An asparagine on a strand of the target, a YcfA-like protein from Cyanobacteriota, draws hydrogen bonds from both chains of the starting antibody Fv. To one side of it, the heavy chain meets a helix bearing aromatic side chains; to the other, the light chain covers neighbouring strands.

Target sequence: MTKLTKLVKRFLSEPSELRFSEVYSLLNAFGYQEIRSSGSHHIFRNAQGQNLVVPKTGGKMVKRTYIKQIVYFLELEKWYAEHQDET

Starting antibody: VH: EVQLVQSGAEVKKPGASVKVSCKASGYNFPFFSMHWVRQAPGQGLEWIGYILPLNGDTTYRRKFQGRVTMTADTSTSTVYMELSSLRSEDTAVYYCARDLNVMSDQFSFDYWGQGTLVTVSS VL: DVQVTQSPSSLSASVGDRVTITCRSSQSVIDIFGINLLSWYLHKPGKAPQLLIYEASLRLSGVPDRFSGSGSGTDFTLTISSLQPEDFATYYCQQSLGGPVTFGQGTKVEIK

This is the structural model for those sequences.
């Protein structure tokens, strides 16, 4: 199983929280680059110029609510099904 | 293709209500706030408010607070705007408009509905 | 509430002219990320408005490069480097930082 496929699988389990570094890596792999941050809020931008804001809690973590939104928004279930044979 | 398709023109009497629909397609509907903007004859653009379909959160311009209600139906990807206690100055073309940004408050409107003319006359 | 005021209210220009439109906000529109929340729209009668520029200077995909935006804080400019016949329209600036979203009063650009 590739590093990215393992990370997507962690998101699909919808844990109570993930480290911000894991969210950062997933978003980068799906075309979102962090352009700025202010306090706990991190803003990412894709090639179409769309912004996505990710808040951290406790300085390190991203809560389940935002993990679920990322899973849905990036269609990670579909992506995982299409990359299942790489595991 | 992102599309926003609005309900047809309405003619109303003063004191009535109007409910305009905006059906979205071609994107992840719940994650983009939907705004309503109107233009009265000979006037500029006036923002009314927005709804975030994901959770139903709304914000209305103070001028419309108490007269406007916005709702979203995620099963049909449709937003509704209801304006009550209509007056002649509410005669305008009403647009729905999608915020470009995902889960942020930076509101720039990249896709617009075709507009719905609401005429308020006695 | 943040007010935005455009100048001029109208102008006439010929095809090929450089056109500038200014937008001034009553307060800075820079957000917590240092981003100017200022957009420019083109609006033709009978059609929906069309986004040209967002974040003061970012051109939306598919918008011709003759359109450019500049400025920061309170003072902003939309420039059309070489006016084309299809650029006949009313132009609006829009801010979204300070309370409700507000639009400028519009600038009507007439070709000829």

That asparagine is N51. Target residues carry no prefix, while antibody residues take H: or L: for heavy or light, numbered sequentially along each chain. All structures and binding effects here are computed, not measured, and may be mistaken. Each mutant is compared with the parent sequence, the best design so far.

Q: In CDR-H3, H:V102 pairs its backbone with that of N51 and rests against L52 and F73. What does H:V102→I do?

A: It is predicted to strengthen binding and joins the parent sequence. Isoleucine keeps those contacts and reaches Y32 and Q50, while the H:L100 backbone gains a hydrogen bond to Q50. The extra carbon probably fills a largely hydrophobic hollow more completely.

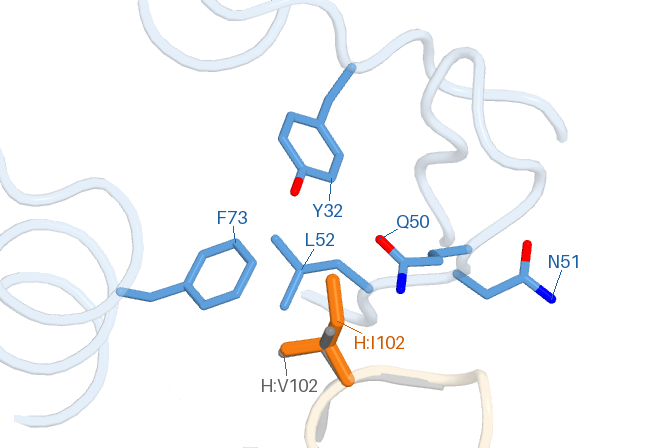
H:V102→I, with the old side chain gray, the new one orange, and target residues Y32, Q50, N51, L52 and F73 blue. Dashes in these pictures mark polar contacts in a single prediction; the description keeps to bonds found in a majority of the models.

Q: H:N101 hydrogen-bonds to N51, and L:F33 in CDR-L1 lies across R36, S37, S38, H41, I43 and V53. What follows from H:N101→S with L:F33→L?

A: Predicted affinity is far lower. The mutant cannot be placed reliably on the target. Both side chains shrink and may lose their reach, but their effects cannot be separated.

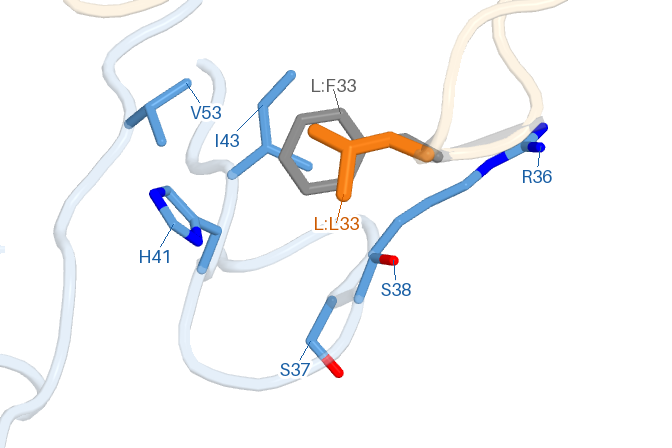
L:F33→L, overlaid on the parent's pose, beside R36, S37, S38, H41, I43 and V53.

Q: L:V29, also in CDR-L1, makes no lasting contact with the target. Does L:V29→I matter?

A: It is predicted to be neutral and is not kept. Isoleucine likewise finds nothing on the target to hold.

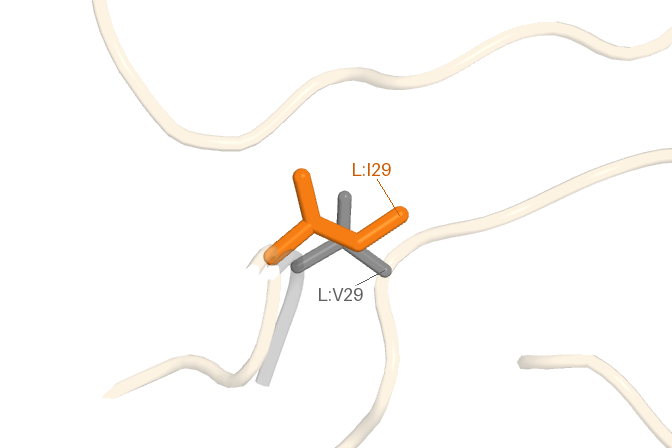
L:V29→I, with no target residue near enough to draw.

Q: H:I102 touches Y32, Q50, L52 and F73, while the framework residue L:Y54 hydrogen-bonds to the G49 backbone. How about H:I102→L with L:Y54→F?

A: The predicted effect is negative. Leucine loses Q50, and phenylalanine still touches G49 but lacks the hydroxyl for the bond. Either loss could outweigh a new hydrogen bond from H:N28 to the Y72 backbone.

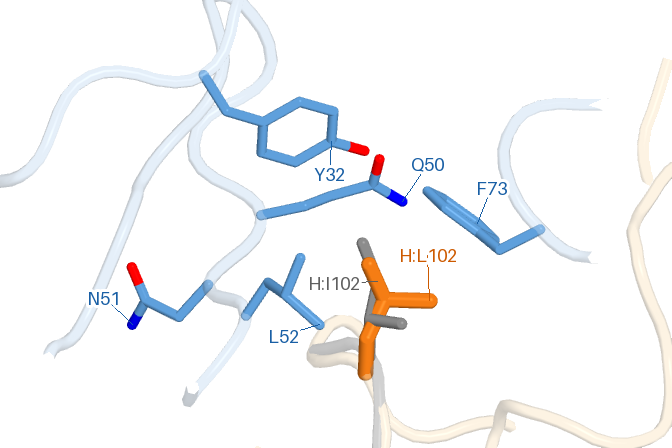
H:I102→L among Y32, Q50, N51, L52 and F73.

Q: Neither H:D99 in CDR-H3 nor L:P100 in CDR-L3 steadily touches the target. What comes of H:D99→N with L:P100→R?

A: Predicted affinity is higher, and both substitutions are carried forward. Neither new residue engages the target, and H:N101 loses its hydrogen bond to the N51 side chain, so the contacts do not explain the gain. Altered charge or loop shape might.

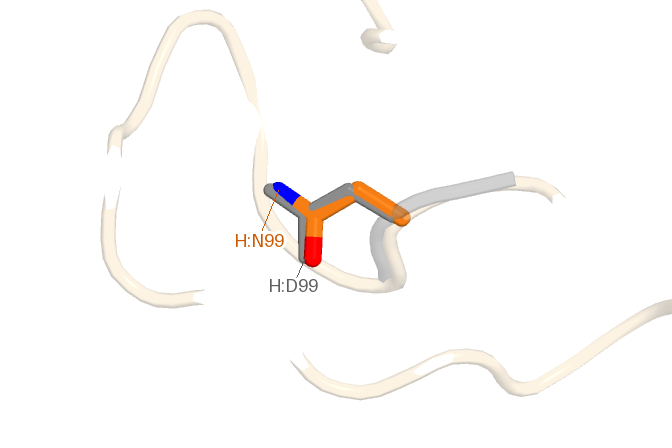
H:D99→N, with no target residue within drawing range.

Q: H:L54 in CDR-H2 now leans on Y72 in the helix. What happens with H:L54→Y?

A: The mutant scores level with the parent sequence, so leucine stays. Tyrosine touches Q69 instead, while H:N28 gains a bond to the Y72 backbone and stops packing against F73. These exchanges may simply cancel.

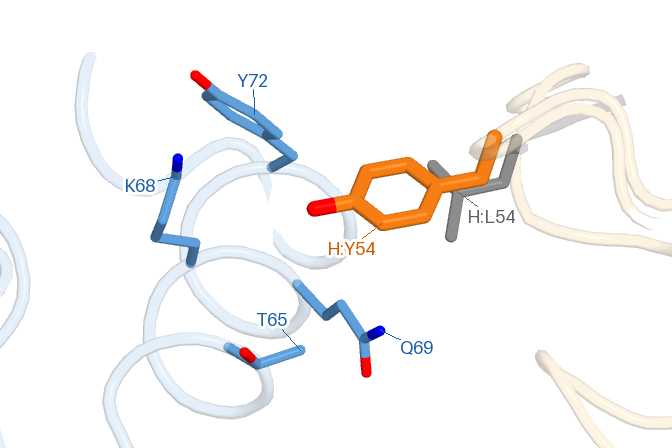
H:L54→Y near T65, K68, Q69 and Y72.

Q: L:I35 in CDR-L1 sits against R36, and L:Y54 now only grazes Q48 and G49. What of L:I35→V with L:Y54→L?

A: Together they are predicted to weaken binding. Valine still meets R36, but the L:G34 backbone loses its hydrogen bond to that arginine, and leucine makes no lasting contact. The smaller side chains may support this edge of the interface less well.

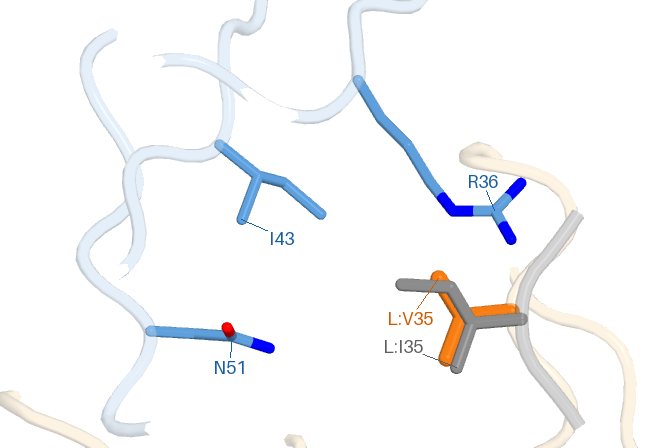
L:I35→V near R36, I43 and N51.

Q: H:N101 nestles against N51 and hydrogen-bonds to its backbone. How does H:N101→Q, the same amide on a longer arm, fare?

A: It is predicted to be strongly deleterious. Glutamine keeps the N51 contacts, touches Q50 and bonds to the G49 backbone, so lost contacts are not the explanation. Perhaps the longer side chain fits only with strain.

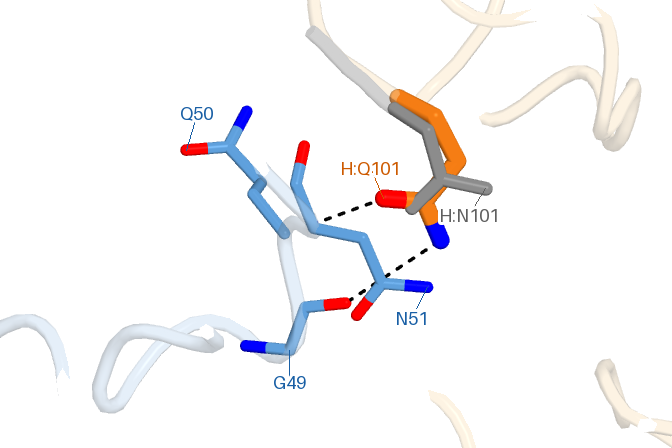
H:N101→Q beside G49, Q50 and N51.

Q: L:F33 spreads over the strands and bonds through its backbone to R36, which L:I35 also touches. What do L:F33→W and L:I35→D bring?

A: The predicted effect is large and negative, and no dependable binding pose emerges. Aspartate might seem a natural partner for arginine, but it removes a nonpolar contact, and tryptophan may be too bulky. Either could be responsible.

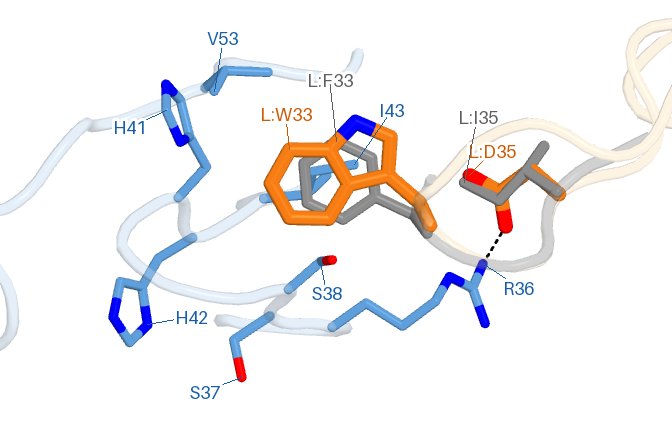
L:F33→W and L:I35→D with R36, S37, S38, H41, H42, I43 and V53.

Q: H:I102 sits among Y32, Q50, L52 and F73, while L:I32 in CDR-L1 presses on S38. What if we combine H:I102→V with L:I32→E?

A: This mutant scores far below the parent sequence. Valine gives up Y32 and Q50, undoing the earlier gain. Glutamate keeps the backbone bond to S38 but loses the packing, which may add to the cost.

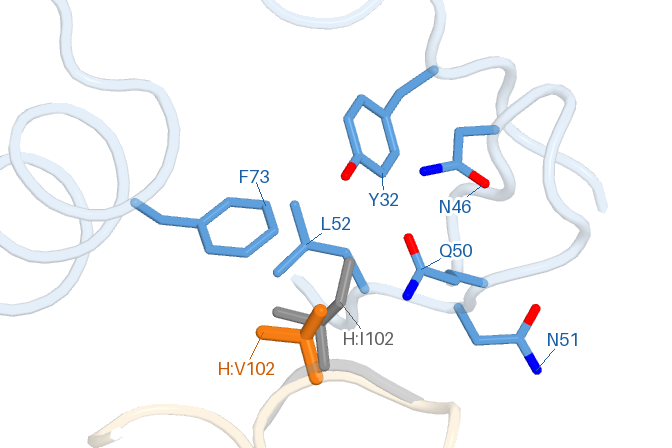
H:I102→V among Y32, N46, Q50, N51, L52 and F73.

Q: H:N99 has no steady target partner, whereas H:I102 occupies the hollow by L52 and F73. What results from H:N99→D with H:I102→V?

A: Binding is predicted to weaken greatly. H:N101 regains its bond to the N51 side chain, but valine again loses Y32 and Q50. Poorer packing probably accounts for part of the drop; the aspartate's share is not isolated.

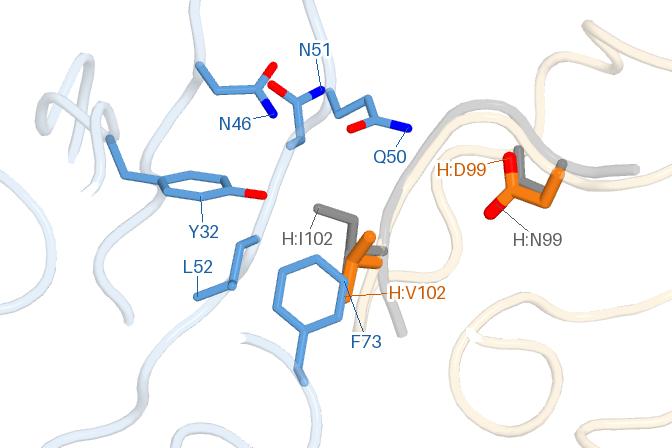
H:I102→V and H:N99→D with Y32, N46, Q50, N51, L52 and F73.

Q: H:S104 in CDR-H3 has no lasting target contact, and L:I35 rests on R36. Where do H:S104→I and L:I35→L lead?

A: The pair is predicted to be beneficial and enters the parent sequence. H:I104 reaches N51 and V53, while L:L35 stays against R36. Added nonpolar contact with the strand is a plausible reason, though neither substitution is tested alone.

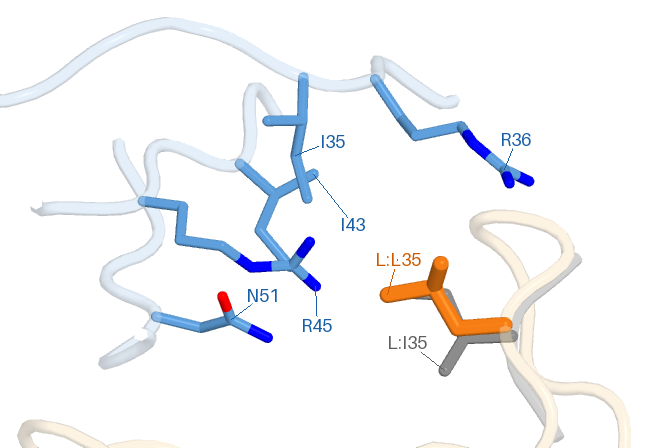
L:I35→L near the target's I35, R36, I43, R45 and N51.

Q: H:P30 in CDR-H1 now just brushes Y72. What is the effect of H:P30→I?

A: Predicted affinity is about the same, and proline stays. Isoleucine makes firmer contact with Y72, evidently without a net benefit.

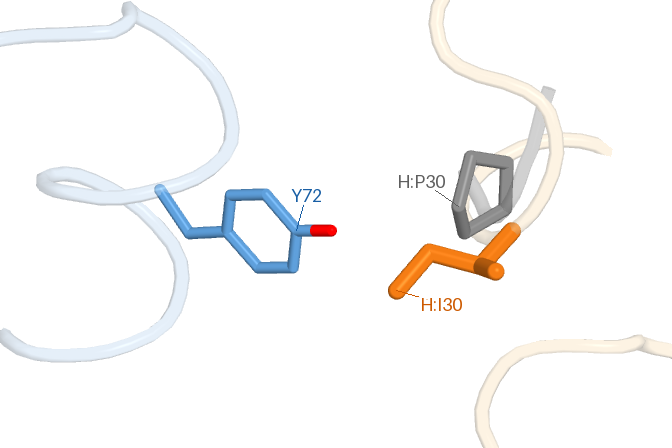
H:P30→I beside Y72.

Q: In the same loop, H:N28 hydrogen-bonds to the F73 backbone, and H:F31 lies against Y72 and F73. How do H:N28→W and H:F31→V fare?

A: They are predicted to weaken binding sharply. Tryptophan touches both aromatic residues and bonds to the Y72 backbone instead, while valine retains only F73. The new ring may be a poor substitute for the original arrangement of amide and phenyl ring.

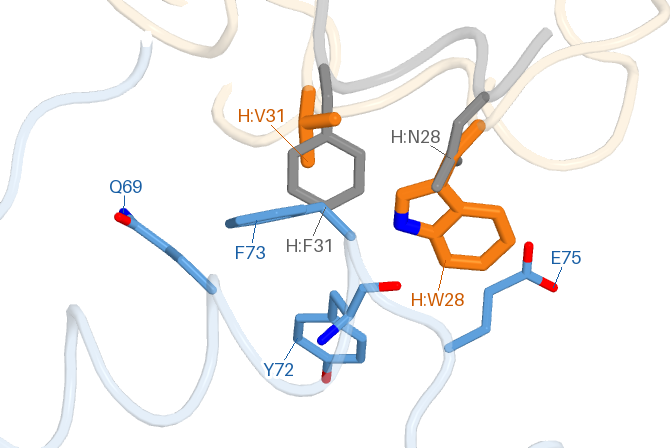
H:N28→W and H:F31→V near Q69, Y72, F73 and E75.

Q: H:F32 in CDR-H1 contacts Q50 and F73, and H:N101 holds the N51 backbone. What about H:F32→Y with H:N101→H?

A: Predicted affinity is lower. Histidine preserves the N51 contacts and H:I104 gains I43, but both H:Y32 and H:I102 lose Q50. The larger side chains may disturb the fit around that glutamine.

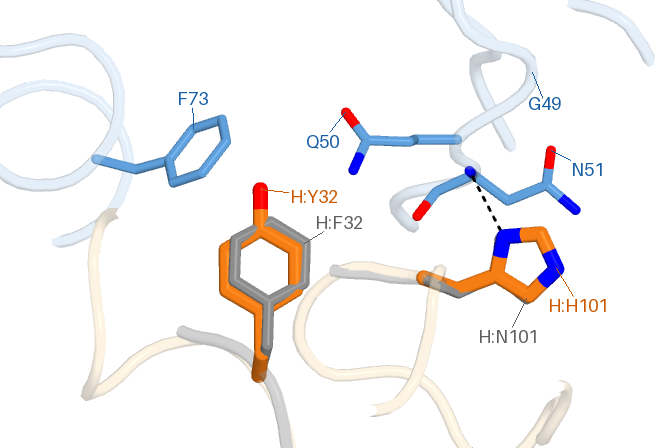
H:N101→H and H:F32→Y with G49, Q50, N51 and F73.

The best design overall carries H:D99→N, H:V102→I, H:S104→I, L:I35→L and L:P100→R. Its predicted affinity is far higher than that of the starting antibody, and its interface is modelled with confidence.

Final antibody: VH: EVQLVQSGAEVKKPGASVKVSCKASGYNFPFFSMHWVRQAPGQGLEWIGYILPLNGDTTYRRKFQGRVTMTADTSTSTVYMELSSLRSEDTAVYYCARNLNIMIDQFSFDYWGQGTLVTVSS VL: DVQVTQSPSSLSASVGDRVTITCRSSQSVIDIFGLNLLSWYLHKPGKAPQLLIYEASLRLSGVPDRFSGSGSGTDFTLTISSLQPEDFATYYCQQSLGGRVTFGQGTKVEIK

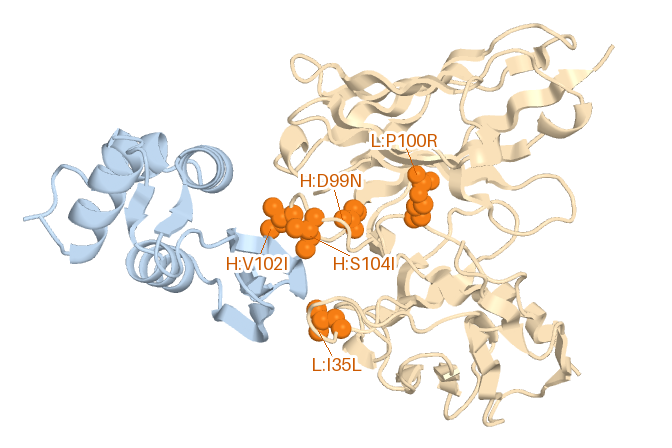
The final complex, with the target pale blue, the antibody pale orange, and side chains that differ from the start as orange spheres.

For this target, the predictions favor hydrogen bonds to N51 surrounded by closely fitted nonpolar side chains. The clearest preferences, each tested alone, are H:I102 over valine in the hollow formed by Y32, Q50, L52 and F73, and the short amide of H:N101 over glutamine. H:Q106 and L:E55 also bond to N51, and L:E55 forms a salt bridge with R45, though neither position is varied.

On the flanks, the evidence comes mostly from paired substitutions. The favored design keeps phenylalanines H:F31 and H:F32 against F73, the amide of H:N28 at the F73 backbone, and the hydroxyl of L:Y54 at G49. Over the strands it places the ring of L:F33 and the aliphatic L:I32, L:L35 and H:I104. H:N99 and L:R100 are favored together despite making no steady contact.

The predictions discourage lengthening H:N101 or shrinking H:I102, as well as combinations that resize these phenylalanines or put acidic residues at the nonpolar contacts of CDR-L1. Extra contacts alone are a poor guide, since a mutant can gain hydrogen bonds and still have much lower predicted affinity.